# Designing a minibinder against a DUF1871 protein

The target was a DUF1871 domain-containing protein from Bacillota.

Target sequence: MLHILVKKIIDEWDPLDLFPYAPEDEYEEEIKKIEEYIRNASLDKDTLAKEIYTMFRRRFGSDIFTESLESCITIANKILDTSHDN

Starting minibinder: MELEEELEELKKKARRILRALVARLPPDYDIDELIEKGEEKIEYFIDHLSEYLREKYEDGDEEAIEEIMEYVIQFMYEYFEELVEEAEEEKEQ

Modelled complex:
């Protein structure tokens, strides 16, 4: 449930600009990390956004992860708004 | 777009793919060596194709340019995957 939602959002975002050449499961590690943050914390959207930003920036560096914190806020909002349902 | 700009975009895409694949390796791997090998391959491939691509660009053969660039990216992806797999196999031994 949560995995499918997060995967859809992250794959559509494609923050490293790897599709269509990368395998379908390219972002699985990041998706799992995001799910863990959501399950383990009463994260607000700003905290989740910073976690997404830090995770991608630290792992891939600024050369290939060029998305802004603002972009990460947008992604975090999508994830949290949809994952909470009504 | 000028050919030089397209070649730089091709290099940029290849570098993104290389670094994304290498970044997934555990921290005890020597990723500097893998990045160096991959970047040498990128330069080699682009250098050897640049004259052919320039000829097609001057002829206005957009279909040929597009096909070649797609092939180059796919070939680079496969090469980088093999590079990472070989590093993983060596570590397991």
């Amino acid at each position: 449930m949560l995995h499918i939602l997060v995967k859809k959002i992250i794959d559509e975002w494609d923050p490293l600009d790897l599709f269509p050449y990368a395998p379908e499961d390219e972002y699985e590690e990041e998706i799992k990390k995001i799910e863990e943050y959501i399950r383990n914390a009463s994260l607000d959207k700003d905290t989740l956004a910073k976690e997404i930003y830090t995770m991608f920036r630290r792992r891939f560096g600024s050369d290939i992860f060029t998305e802004s914190l603002e972009s990460c806020i947008t992604i975090a909002n999508k994830i949290l708004d949809t994952s909470h349902d009504n | 777009m000028e050919l030089e700009e397209e070649l730089e975009e091709l290099k940029k895409k290849a570098r993104r793919i290389l670094r994304a694949l290498v970044a997934r390796l555990p921290p005890d791997y020597d990723i500097d060596e893998l990045i160096e090998k991959g970047e040498e391959k990128i330069e080699y491939f682009i250098d050897h194709l640049s004259e052919y691509l320039r000829e097609k660009y001057e002829d206005g053969d957009e279909e040929a340019i597009e096909e070649i660039m797609e092939y180059v990216i796919q070939f680079m992806y496969e090469y980088f995957e093999e590079l990472v797999e070989e590093a993983e196999e060596e570590k397991e031994q």

Every structure and binding outcome here was predicted by computer, and none was measured.

## The binder's first and third helices

The first design changed Arg16 to Glu in the binder's first helix, and it was predicted to bind the target worse. The mutation reversed a charge, but neither version could be placed reliably on the target, so no contact explained the drop. The starting minibinder remained the parent sequence, the best so far and the basis for the next design.

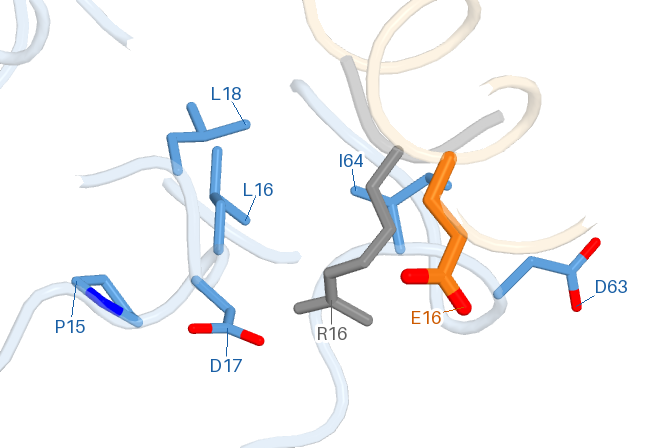
Arg16 to Glu near the target's Leu16, Asp17 and Asp63, with the old side chain in gray, the new one in orange and target residues in blue. In every panel, a dashed line is a polar contact in that particular model; the text counts only contacts that most of the models share.

For the variant pairing Lys13 to Tyr with Arg16 to Ile, predicted affinity declined. Two positive side chains in the first helix gave way to an aromatic ring and a branched hydrocarbon. The docking stayed uncertain, and neither mutation could be blamed alone.

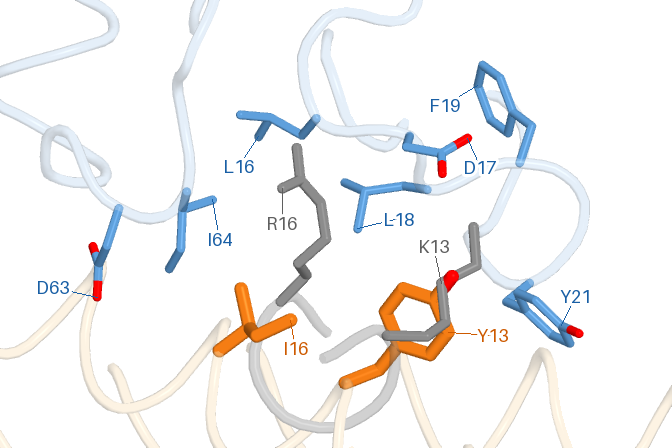
Lys13 to Tyr and Arg16 to Ile, with the target's Asp17, Phe19, Tyr21 and Ile64.

The Arg24 to Tyr variant, altered farther along that helix, lost modelled affinity. Tyrosine can stack and form hydrogen bonds, but it cannot replace arginine in a salt bridge. Without a dependable complex, that was only a possible explanation.

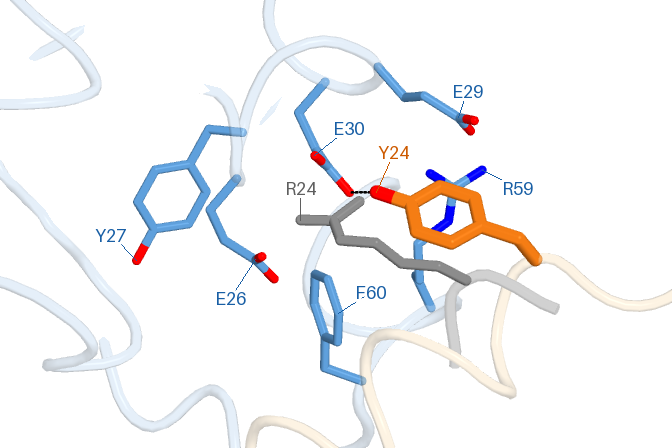
Arg24 to Tyr, with the target's Glu26, Glu30, Arg59 and Phe60.

According to the prediction, combining Arg24 to Ile with Gln74 to Trp, in the third helix, gave weaker binding than the parent sequence. Both mutations added hydrophobic surface, which generally pays only when it meets a matching patch. No clear binding arrangement emerged.

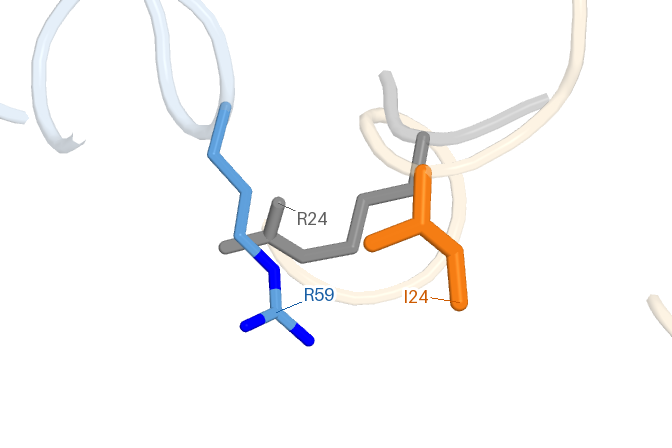
Arg24 to Ile near the target's Arg59, with the old binder laid onto the new pose.

With Ala23 to Glu, the binder was expected to hold the target less well. A small nonpolar side chain in the first helix became a longer, charged one that is costly to bury. Its partners, if any, remained unresolved.

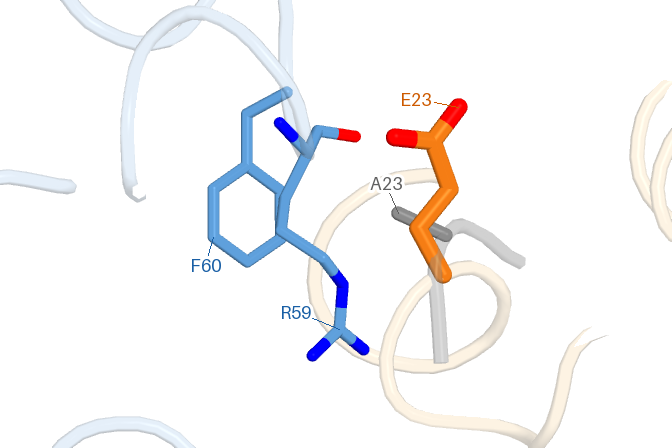
Ala23 to Glu, with the target's Arg59 and Phe60.

For Arg24 to Gly, computed affinity fell. Glycine removed the whole side chain and tends to loosen helices, though the uncertain structure could not show whether either effect mattered.

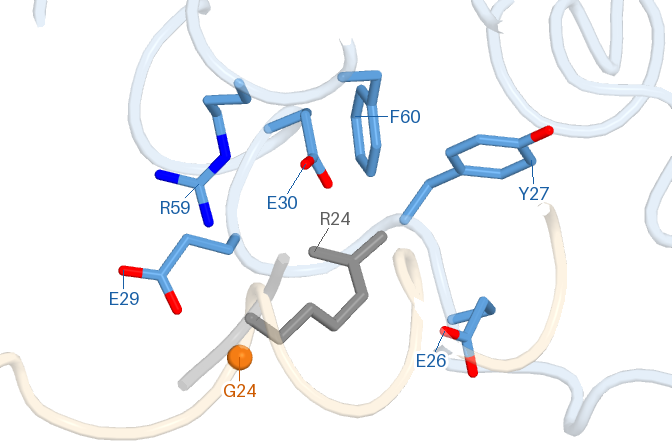
Arg24 to Gly, with the target's Glu26, Tyr27, Glu29 and Glu30.

The variant carrying Arg16 to Asp and Ala23 to Val lost predicted affinity. Both new residues suit a helix less well than those they replaced, and aspartate also reversed a charge. There were again no trustworthy contacts to compare.

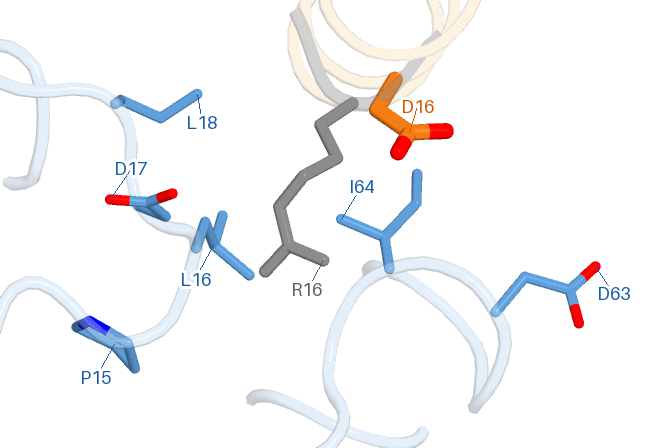
Arg16 to Asp, with the target's Leu16, Asp17, Asp63 and Ile64.

Arg24 to His was modelled as binding worse than the parent sequence. Histidine is shorter than arginine and mostly uncharged at neutral pH, so it is a poor stand-in despite being polar. The binder still had no settled position.

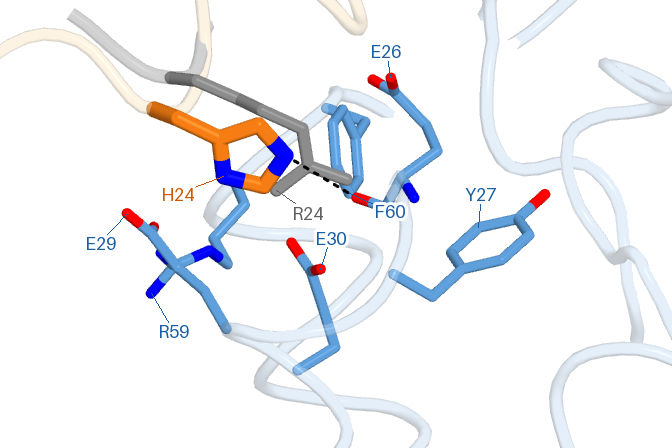
Arg24 to His, with the target's Glu26, Glu29, Glu30 and Arg59.

With Gln74 to Phe, the binder was predicted to bind about as well as before. An aromatic ring in the third helix did nothing evident to anchor the complex, and the mutation was not kept.

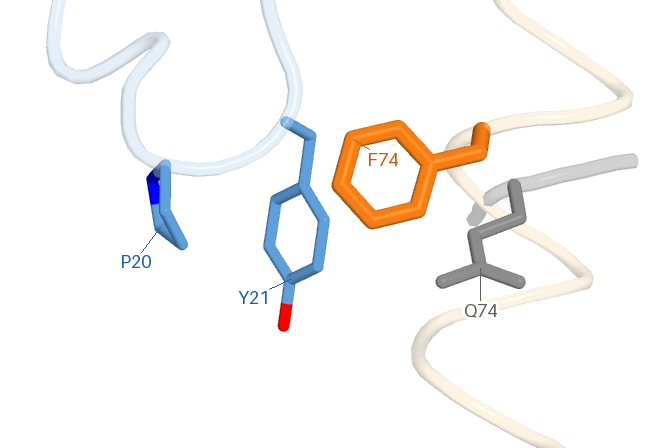
Gln74 to Phe, with the target's Pro20 and Tyr21.

For Arg24 to Met together with Glu81 to Asp, expected affinity declined. Methionine kept much of arginine's reach without its charge, while aspartate shortened an acid in the third helix. Contacts remained uncertain, but every replacement of Arg24 had now fared worse, alone or paired, hinting that its long, positive side chain was useful.

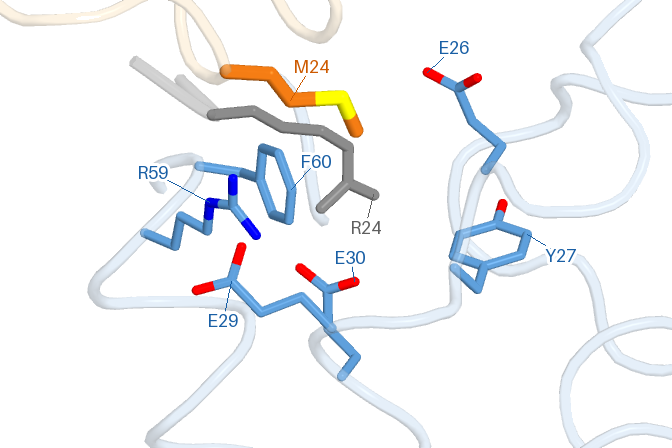
Arg24 to Met, with the target's Glu26, Glu30, Arg59 and Phe60.

The variant with Arg15 to Gln and Arg16 to Ala lost computed affinity. Removing neighboring positive charges might have weakened attraction to this acidic target, though no reliable structure supported the idea. The parent sequence was still the starting one.

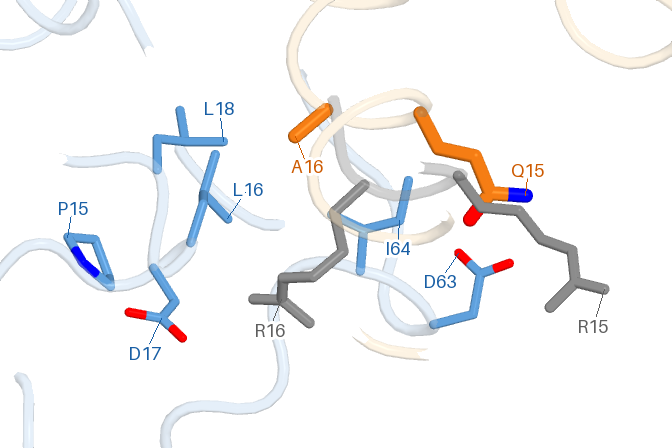
Arg15 to Gln and Arg16 to Ala, with the target's Leu16, Asp17 and Asp63.

According to the prediction, Ile17 to Leu with Arg19 to Gln bound better than the parent sequence. The binder now took up a well-defined position, with its first helix against the target's loops. Leu17 nestled against the target's Leu18, Tyr21 and Ala22, while Gln19 rested on the target's Ile64.

Leucine branches farther from the backbone than isoleucine and may have fitted this nonpolar patch more easily. Neutral glutamine may likewise have been a better neighbor for a hydrophobic residue than arginine was. Their effects could not be separated, and both entered the new parent sequence.

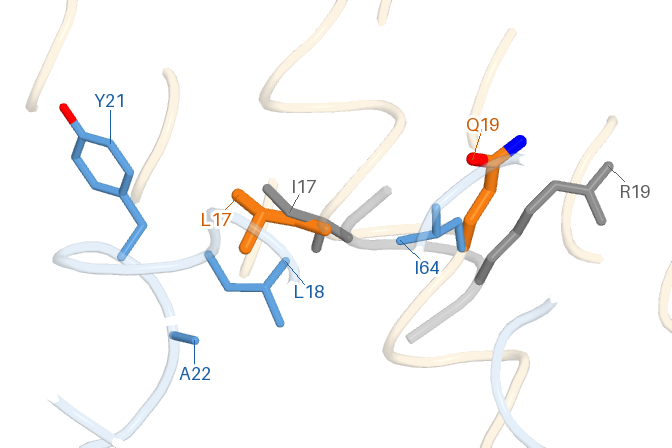
Ile17 to Leu and Arg19 to Gln, with the target's Leu18, Tyr21, Ala22 and Ile64.

## The binder's loop and third helix

With Glu58 to Pro in a loop and Glu67 to Ala in the third helix, the binder was predicted to bind more tightly. Neither position touched the target consistently, before or after, but contacts shifted elsewhere. The binder's Leu10 met the target's Tyr21, and its Arg24 gained a backbone hydrogen bond with the target's Arg59. Its Glu9 also approached the similarly charged Asp17 of the target.

Meanwhile, the binder's Ala20 and Ile73 left the target's Leu18 and Tyr21, respectively, and Arg24 lost a salt bridge to the target's Glu29. This mixed exchange did not clearly explain the gain. A stiffer loop, a steadier helix or less negative charge could each have helped, and both mutations were carried forward.

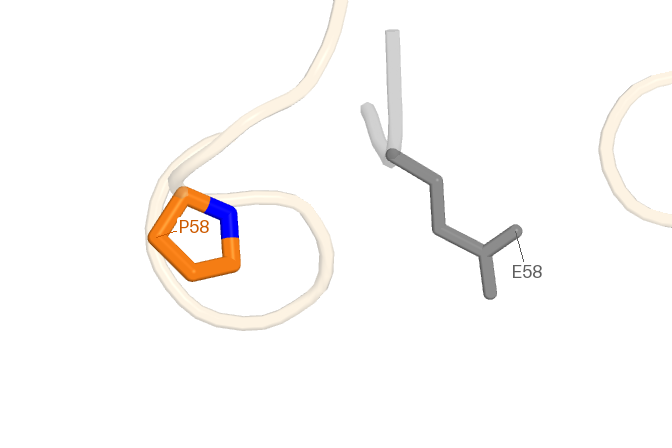
Glu58 to Pro, with the old binder laid onto the new pose and no target residue close enough to be drawn.

## The second helix and its surroundings

For Tyr52 to Val, in the binder's second helix, modelled affinity improved. Valine lay against the target's Pro20 and Tyr21 just as tyrosine had, while the backbone hydrogen bond between the binder's Arg24 and the target's Arg59 disappeared. A compact hydrophobic group apparently sufficed here and may have left the target's rings more room. Val52 joined the parent sequence.

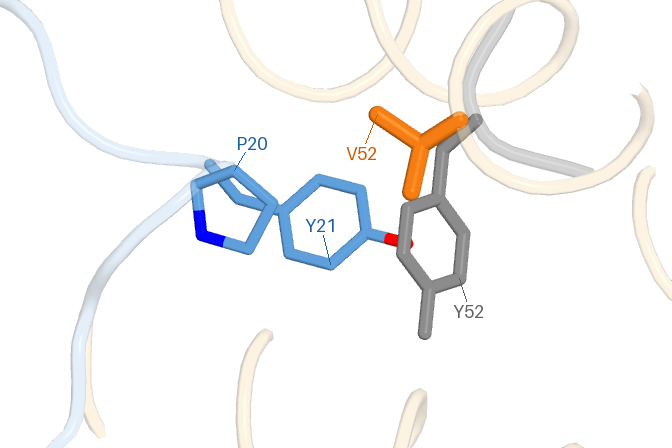
Tyr52 to Val, with the target's Pro20 and Tyr21.

The Tyr44 to Phe variant kept about the same predicted affinity. Phenylalanine preserved the packing against the target's Tyr21, Ala22 and Pro23, but lacked the hydroxyl that had hydrogen-bonded to the backbone of Ala22. The ring therefore seemed to matter more than the bond. The parent sequence retained Tyr44.

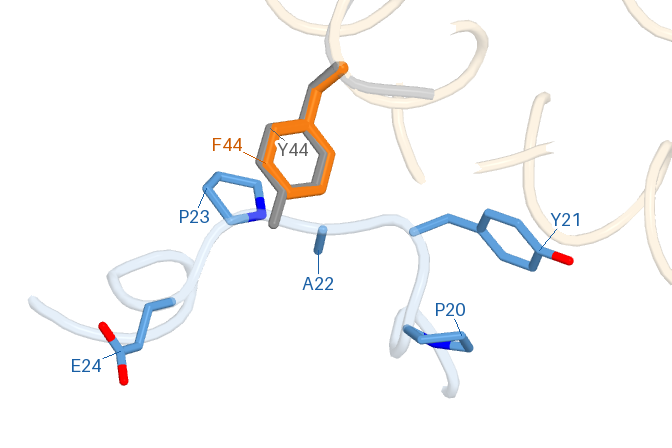
Tyr44 to Phe, with the target's Tyr21, Ala22 and Pro23.

Gly60 to Glu, in a binder loop, was computed to bind much like the parent sequence. Neither residue made lasting contact with the target, which fitted the neutral result. The binder's Lys13 stopped packing against the target's Asp17 at no evident cost, and Gly60 stayed.

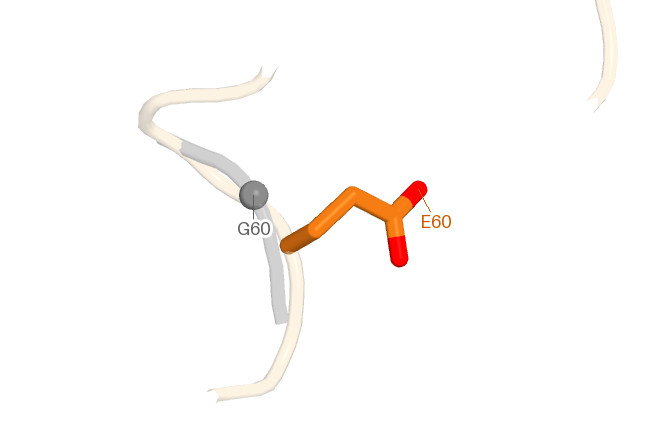
Gly60 to Glu, with no target residue close enough to be drawn.

With His48 to Ala, in the second helix, the binder was expected to bind the target better. Histidine had only grazed the target's Tyr21, whereas alanine sat against it. Trimming the side chain probably let that ring settle closer to the helix.

The gain came despite losses elsewhere: the binder's Lys13 and Leu17 no longer packed against the target's Asp17 and Tyr21, respectively, and Tyr44 gave up its hydrogen bond to the backbone of the target's Ala22. Ala48 became part of the parent sequence.

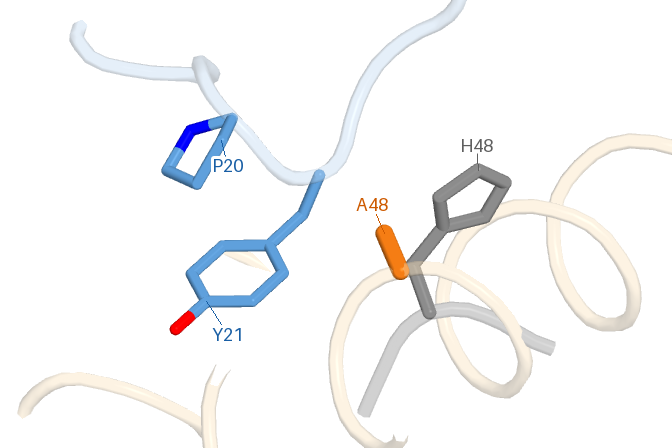
His48 to Ala, with the target's Pro20 and Tyr21.

For Arg16 to Phe combined with Tyr44 to Asn, predicted affinity declined. Arg16 had hydrogen-bonded to the backbone of the target's Leu16, while phenylalanine leaned on the target's Ile64 instead. Small, polar Asn44 lost the hold that tyrosine had on the target's Tyr21, Ala22 and Pro23. Either loss could have caused the decline, and neither mutation was kept.

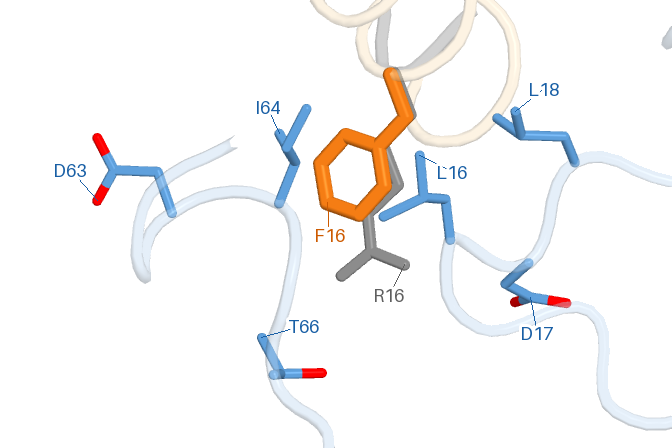
Arg16 to Phe, with the target's Leu16, Asp17, Ile64 and Thr66.

## The interface as a whole

The best design carried Ile17 to Leu, Arg19 to Gln, His48 to Ala, Tyr52 to Val, Glu58 to Pro and Glu67 to Ala. It was predicted to bind far better than the starting minibinder, through a confidently modelled interface.

Final minibinder: MELEEELEELKKKARRLLQALVARLPPDYDIDELIEKGEEKIEYFIDALSEVLREKYPDGDEEAIEAIMEYVIQFMYEYFEELVEEAEEEKEQ

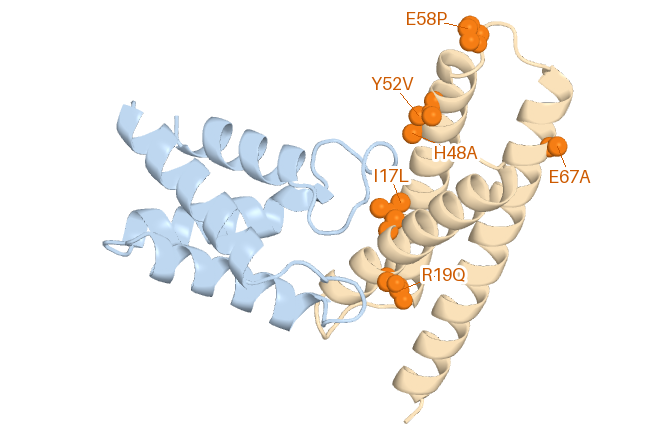
The whole final complex, with the target in pale blue, the binder in pale orange and side chains that differ from the start as orange spheres.

Above all, the predictions favored a close nonpolar fit around the target's Tyr21. The binder's Leu10, Lys13, Tyr44, Phe45, Ala48, Leu49 and Val52 surrounded that ring. Small side chains did better at binder positions 48 and 52, while either tyrosine or phenylalanine served at 44. Along the first helix, Leu17 covered the target's Leu18 and Ala22, Gln19 met its Ile64, and Ala20 and Ala23 lay against its Phe60.

Around this core, the models favored long, positive side chains. The binder's Lys13 formed a salt bridge with the target's Asp17 and hydrogen-bonded to the backbone of Asp17 and Phe19, while Arg16 reached the backbone of the target's Leu16. The binder's Arg24 paired with the target's Glu26 and Glu30, and Lys41 also paired with Glu26. Like charges remained close where the binder's Glu9 and Arg24 neighbored the target's Asp17 and Arg59, respectively.

The predictions argued against replacing the binder's Arg16 or Arg24 and against an acid at position 23, although most of that evidence came from designs with uncertain docking. They also favored keeping the ring at position 44 and avoiding bulk at 48 and 52, where the target's Tyr21 appeared to need room.